Client: The target is a bacterial RelE/StbE family addiction module toxin.

Target sequence: MIYEVRYDELALKQLKKMDRATKELIISYIEKNLVGTENPRLKGKPLVRNLADLWRYRVENYRIIAEINGNEITIFILEVEHRSKIYKKS

Starting nanobody: QVKLEESGGGLVQAGGSLRLSCAASGSTDSISYMGWFRQAPGKEREFVADIRLSNGRKYYADSVKGRFTIYRDNYKNTVYLQMNSLKPEDTAVYYCNAFILATETDYWGQGTQVTVSS

Here is the predicted structure of the unmutated complex.
Amino acid sequence: MIYEVRYDELALKQLKKMDRATKELIISYIEKNLVGTENPRLKGKPLVRNLADLWRYRVENYRIIAEINGNEITIFILEVEHRSKIYKKS
Amino acid sequence: QVKLEESGGGLVQAGGSLRLSCAASGSTDSISYMGWFRQAPGKEREFVADIRLSNGRKYYADSVKGRFTIYRDNYKNTVYLQMNSLKPEDTAVYYCNAFILATETDYWGQGTQVTVSS
């Protein structure tokens, strides 16, 4: 079984705001490692959350958050952000 | 920071219905998921339902699937949990949750008691 990749609108908006080199780096990673993969969990690490099967991948200083759906055989790219944008909870 | 206000809990007979509401305020633009967890006495807090705000996908625990419905209003700052066909085992404190994927941060409401009598 090979996985398709689909993009959430938020992820598309985030990619549009990136410079060309960064966007190409992230898209290349997704196309090389996720599009058509038989094992979407070979790379990256899970995020522990409810029943959504959330997975994170690291590309240099960027983080790709995805939902892996085995029923639809689809990886949904939800967010792509620079890791330095994390805010502390006070 | 995010503040959550729950309402709608109470006492109801088995087979009855309740609707919980949760309004989010504060820095709500970054919230990825809103939903509900519950905790019965002596048990761990467990997932009930949530909704991804960017695309409307909904997720339910097996124990409530088909009986509970989560939905949001048009403004994305309020979510509801419609609870139908309630059972005594649904008795718990229900907590609203807001989750920010980017920071992996949870915000919790104070909880609202739901009691289902037989």

Consultant: None of these binders has been made or tested, so all structures and binding effects are predictions.

Client: Numbering straight along each chain, what does R52D in the binder's CDR2 do?

Consultant: R52 rests against target L78 and forms a salt bridge with target E79. The design ranks lower than the start. It has no reliable pose, but an aspartate would plausibly repel E79.

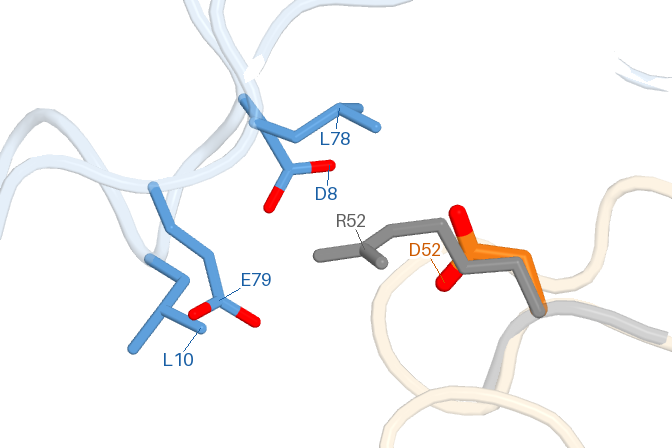
R52D overlaid on the earlier pose near target L78 and E79, with the old side chain gray, the new one orange and target residues blue. Here and below, any dashes link polar atoms that lie close in one sampled model; a bond that most other predictions lack is treated as absent in the text.

Client: What about R52Y/L101R/D106N?

Consultant: Besides R52, this changes two CDR3 residues. L101 lies against target L47, I65 and E79, and its backbone hydrogen-bonds to target R63, while D106 grazes target R49. The result ranks lower. Its placement is uncertain, though arginine may be a poor match for that partly nonpolar patch.

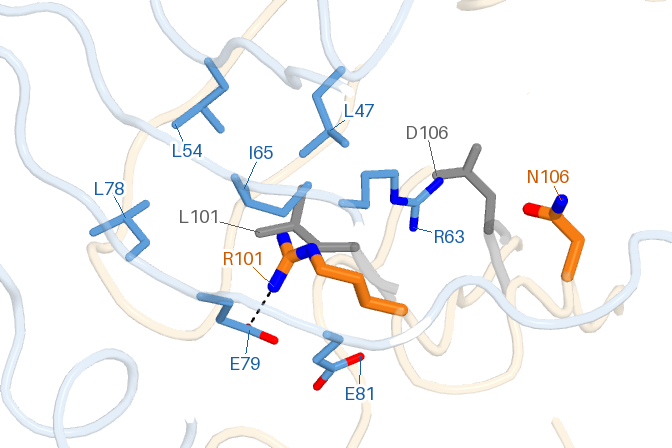
L101R and D106N, with target L47, R63, I65 and E79.

Client: And R52S/Y59N/F99M?

Consultant: R52 pairs with target E79, Y59 touches target A52 and hydrogen-bonds to target E67, and F99 leans on target R49. This ranks below the start, with no dependable pose. Shrinking several contact residues may remove too much interface, but their effects can't be separated.

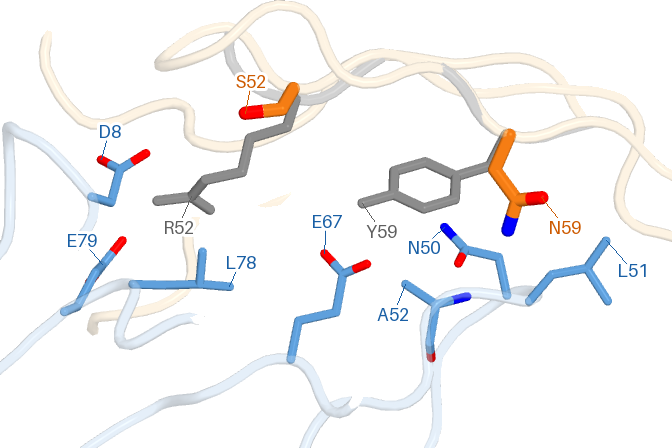
Y59N and R52S on the earlier pose, near target A52, E67 and E79.

Client: How does D50L fare?

Consultant: Binder D50 makes a salt bridge with target R49 and a hydrogen bond with target N50. The rank is about unchanged, so the start remains the working design. The pose shifts, and L50 brushes target V48, L51 and L54. Binder Y33 and F37 gain packing against target L47 and V48, while binder S32, S54 and N55 lose hydrogen bonds. Gains and losses may cancel.

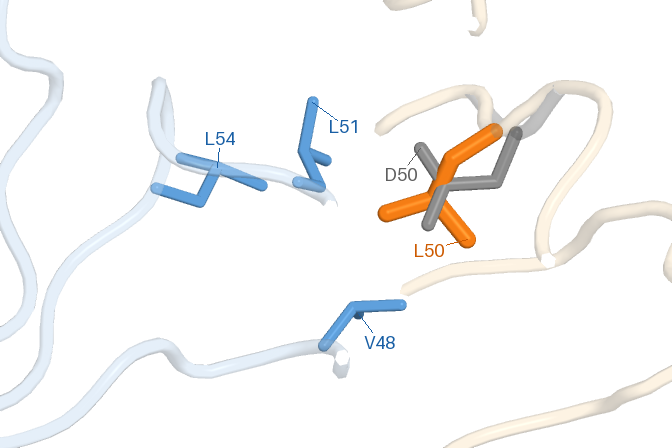
D50L near target V48, L51 and L54, with the old binder overlaid on the new pose.

Client: What happens with T103E?

Consultant: T103, in CDR3, sits against target I86. The mutation ranks lower. No trustworthy pose emerges, so lost packing in this setting is only a possible cause.

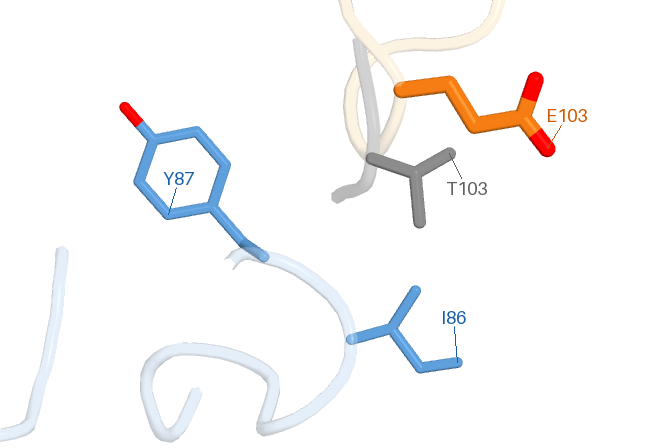
T103E beside target I86 and Y87.

Client: And R52G/S54W/L101I?

Consultant: R52 contacts target L78 and E79, S54 hydrogen-bonds to target D8, and L101 meets target L47, I65 and E79. The combination ranks lower. It can't be placed reliably, and any of the three mutations could be responsible.

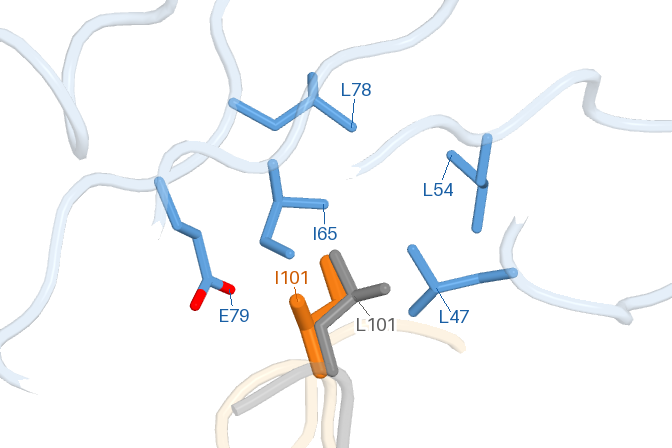
L101I on the earlier pose, near target L47, I65 and E79.

Client: What does L101T/T103E give?

Consultant: It replaces the leucine against target L47, I65 and E79 and the threonine against target I86. This ranks higher and becomes the working design. T101 hydrogen-bonds to target E79, while E103 only skims target R63. Since T103E alone ranks lower, L101T makes the difference here, perhaps because a smaller side chain with a hydroxyl suits the edge of a nonpolar patch next to an acid.

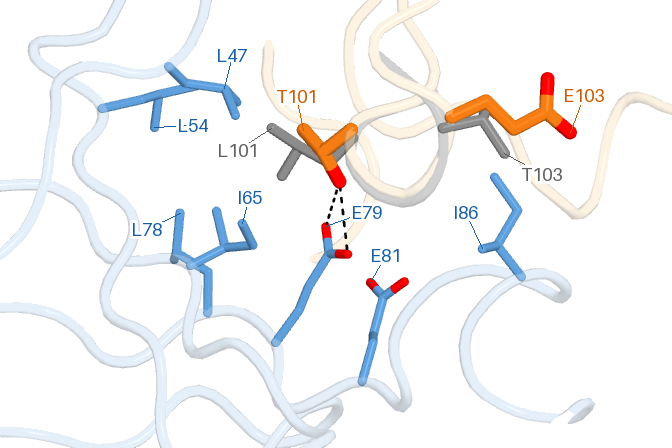
L101T and T103E, with target L47, I65, E79 and I86.

Client: From there, what about Y33F/R52H/F99Q?

Consultant: Y33, in CDR1, touches target L54. R52 still meets target L78 and E79, and F99 lightly contacts target L47, R49 and L54. The design ranks higher, and all three mutations carry forward.

In a shifted pose, F33 nestles against target L47, L54 and I65, H52 hydrogen-bonds to target E79, and Q99 makes only faint contact. Framework residues F37 and F47 gain packing against target V48, though binder S54 loses its bond to target D8. Better nonpolar packing may explain the gain, but this design alone can't assign the credit.

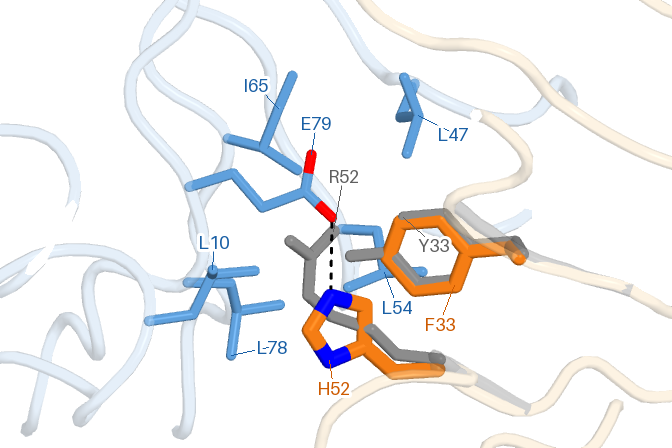
Y33F and R52H near target L47, L54, I65 and E79, with the old binder overlaid on the new pose.

Client: What does H52L do?

Consultant: H52 lies against target E79 and hydrogen-bonds to it. With leucine, the design ranks far lower. The pose is unresolved, but leucine can't donate a hydrogen bond, so the acid probably loses a useful partner.

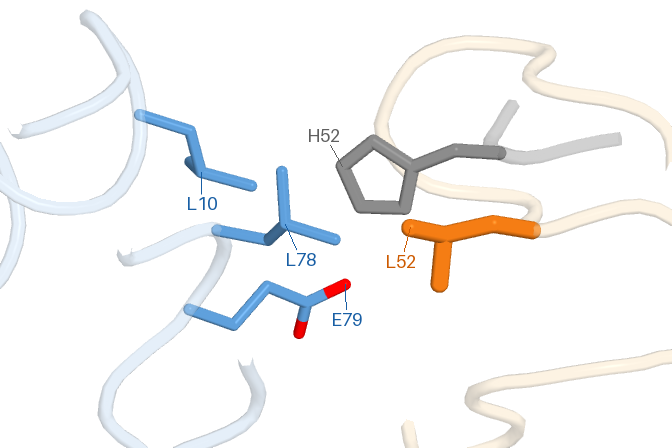
H52L near target L10, L78 and E79.

Client: And F33G/R57S?

Consultant: F33 covers target L47, L54 and I65, while R57 forms a salt bridge with target E67 and rests on target F76. The pair ranks far below the working design and lacks a credible pose. Losing the ring, the charge pair or both is the likely cost.

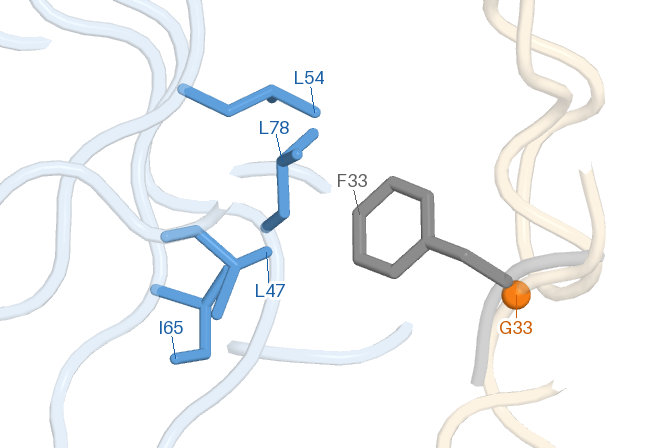
F33G on the earlier pose, near target L47, L54 and I65.

Client: What if F33Y restores the tyrosine?

Consultant: That adds just a hydroxyl to the ring lying on target L47, L54 and I65. It ranks far lower. With no reliable pose, I can only infer that the hydroxyl is hard to accommodate among those nonpolar side chains. The comparison does show that F33 matters in this working design.

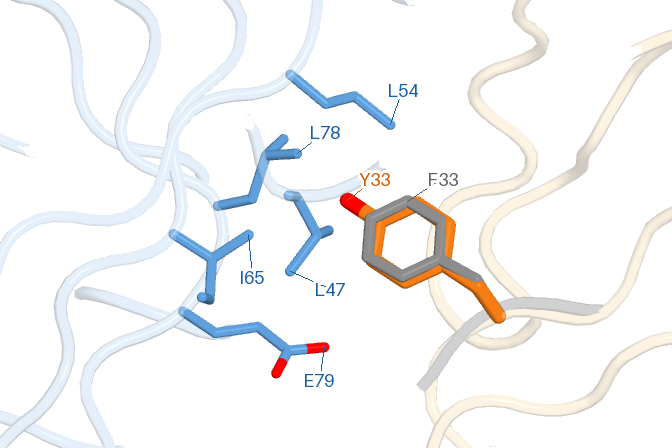
F33Y on the earlier pose, near target L47, L54, I65 and L78.

Client: How about R57P?

Consultant: R57 is the partner of target E67 and F76. The mutation ranks far lower, leaving the binder's position uncertain. Proline can't form the salt bridge and may also distort the CDR2 backbone.

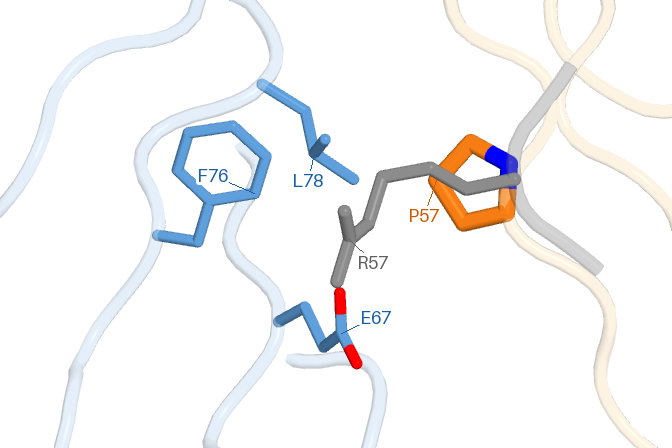
R57P beside target E67, F76 and L78.

Client: And H52N/A102S?

Consultant: H52 bonds to target E79. A102 touches target E81 and shares a backbone hydrogen bond with target S84. Together the mutations rank far lower, with no clear pose. Asparagine may not reproduce histidine's reach, but the serine could also contribute.

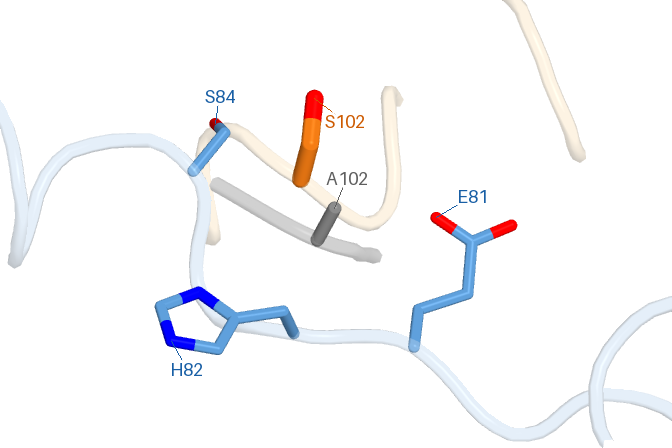
A102S on the earlier pose, near target E81, H82 and S84.

Client: What does D50L do in this working design?

Consultant: Here binder D50 only grazes target V48 and L54, with no salt bridge to target R49. The design ranks far higher and becomes the working design. L50 lightly touches target V48, L51 and L54, and framework E44 gains a salt bridge with target R49.

Because leucine's contacts are slight, the benefit may come from removing an unpaired charge from nonpolar surroundings. In the starting design the aspartate has a partner, which could explain why the same mutation is neutral there.

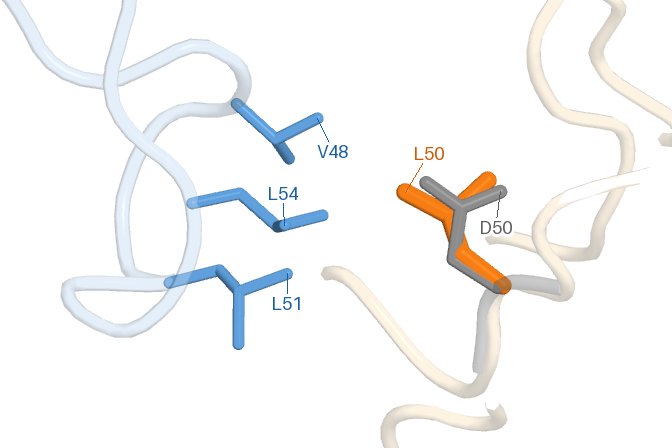
D50L with target V48, L51 and L54.

Client: What about S32G/L50Q?

Consultant: S32 hydrogen-bonds to target E79, and L50 sits by target V48, L51 and L54. This ranks far lower. G32 hardly reaches E79, while Q50 keeps leucine's light contacts. The lost bond, a polar group among nonpolar neighbors, or both could account for it.

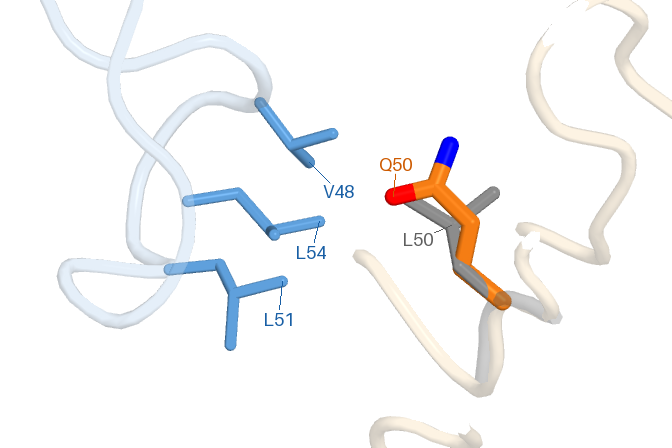
L50Q with target V48, L51 and L54.

Client: And S54K?

Consultant: Binder S54 now just brushes target L10. Lysine ranks lower. It does pack against L10, but binder E103 loses its contact with target K85, and binder E104 loses its salt bridge with target R56. Those distant losses may outweigh the added packing.

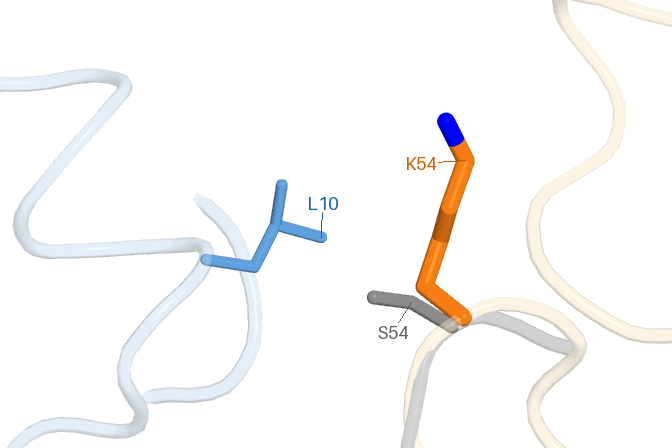
S54K beside target L10.

Client: How does Y59D/T101I compare?

Consultant: Y59 spreads over target L51, D53, L54 and E67, hydrogen-bonding to E67. T101 touches target L47 and I65 and bonds to target E79. The design ranks far lower and can't be positioned with confidence. Aspartate would trade a broad ring for a negative charge near two target acids, though isoleucine's extra bulk may also hurt.

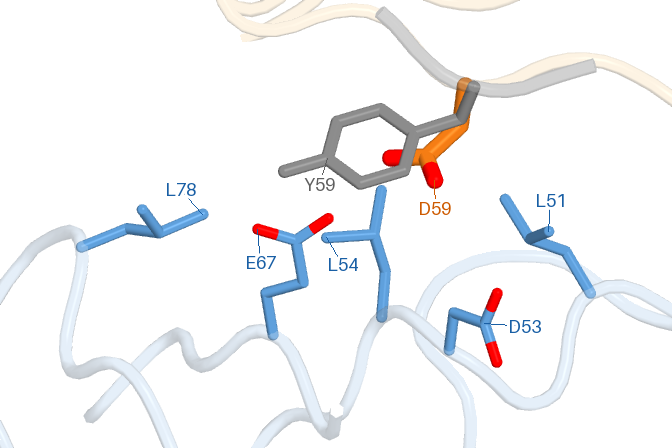
Y59D near target L51, D53, L54 and E67.

Client: What comes of D29Q/S54W/A102W?

Consultant: D29 has no lasting target contact, S54 skims target L10, and A102 rests against target E81. The three together rank far lower. Q29 stays uninvolved and the tryptophans lie against L10 and E81, but binder E103 loses its packing with target K85 and binder E104 its salt bridge with target R58. The bulky rings may displace CDR3.

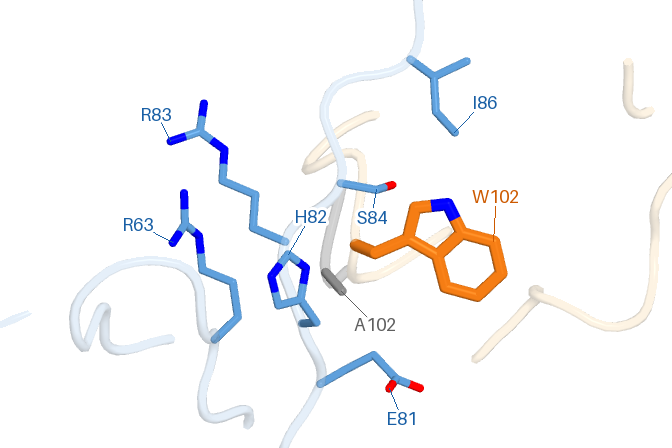
A102W near target R63, E81, H82 and S84.

Client: And S30G/T101S?

Consultant: S30 grazes target K88, while T101 contacts target L47, I65 and E79. The rank stays about level, and the working design is kept. G30 has no steady contact, and S101 retains only the packing against target I65. This suggests that T101's hydrogen bond is dispensable here, and that small size may matter more.

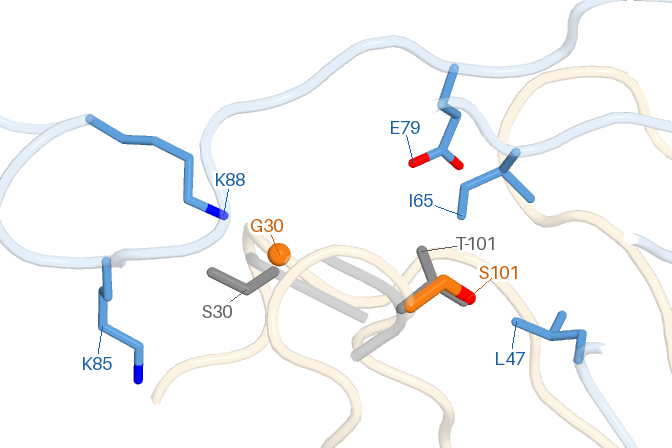
T101S and S30G, with target L47, I65, E79 and K88.

Client: Which design is best overall?

Consultant: The one carrying Y33F/D50L/R52H/F99Q/L101T/T103E. It ranks far higher than the start, and its interface is predicted with confidence.

Final sequence: QVKLEESGGGLVQAGGSLRLSCAASGSTDSISFMGWFRQAPGKEREFVALIHLSNGRKYYADSVKGRFTIYRDNYKNTVYLQMNSLKPEDTAVYYCNAQITAEETDYWGQGTQVTVSS

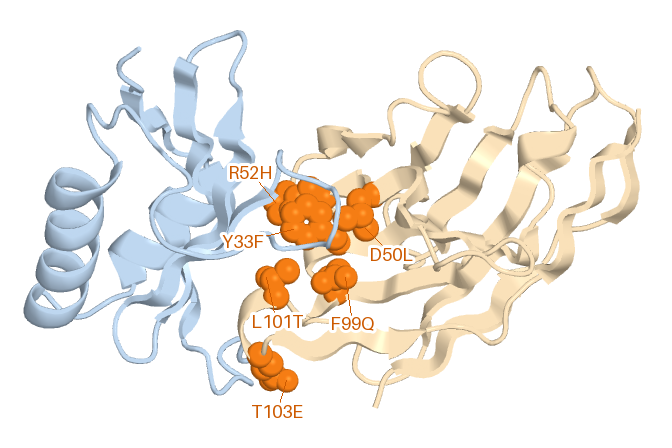
The final complex, with the target pale blue, the binder pale orange and side chains that differ from the start as orange spheres.

Client: So what does this target want from a binder?

Consultant: The predictions favor nonpolar cover for target L47, V48, L51, L54 and I65. Binder F33 supplies much of it, with framework F37 and F47 alongside and leucine at position 50.

Around that patch, they favor polar partners for the target's charges. Binder S32, H52 and T101 hydrogen-bond to target E79, although serine appears tolerable at 101. Binder R57 and Y59 engage target E67, and binder N55 bonds to target D8. Among the binder's acids, E104 pairs with target R56, R58 and R63, E44 pairs with target R49, and E103 contacts target K85.

In the binder, the predictions disfavor aspartate or leucine at 52, proline at 57 and lysine at 54. Once the pose has shifted, they also disfavor tyrosine at 33 and an unpaired aspartate at 50. Designs with tryptophan at 54 or 102, or without the ring at 59, rank lower too, though always alongside other mutations.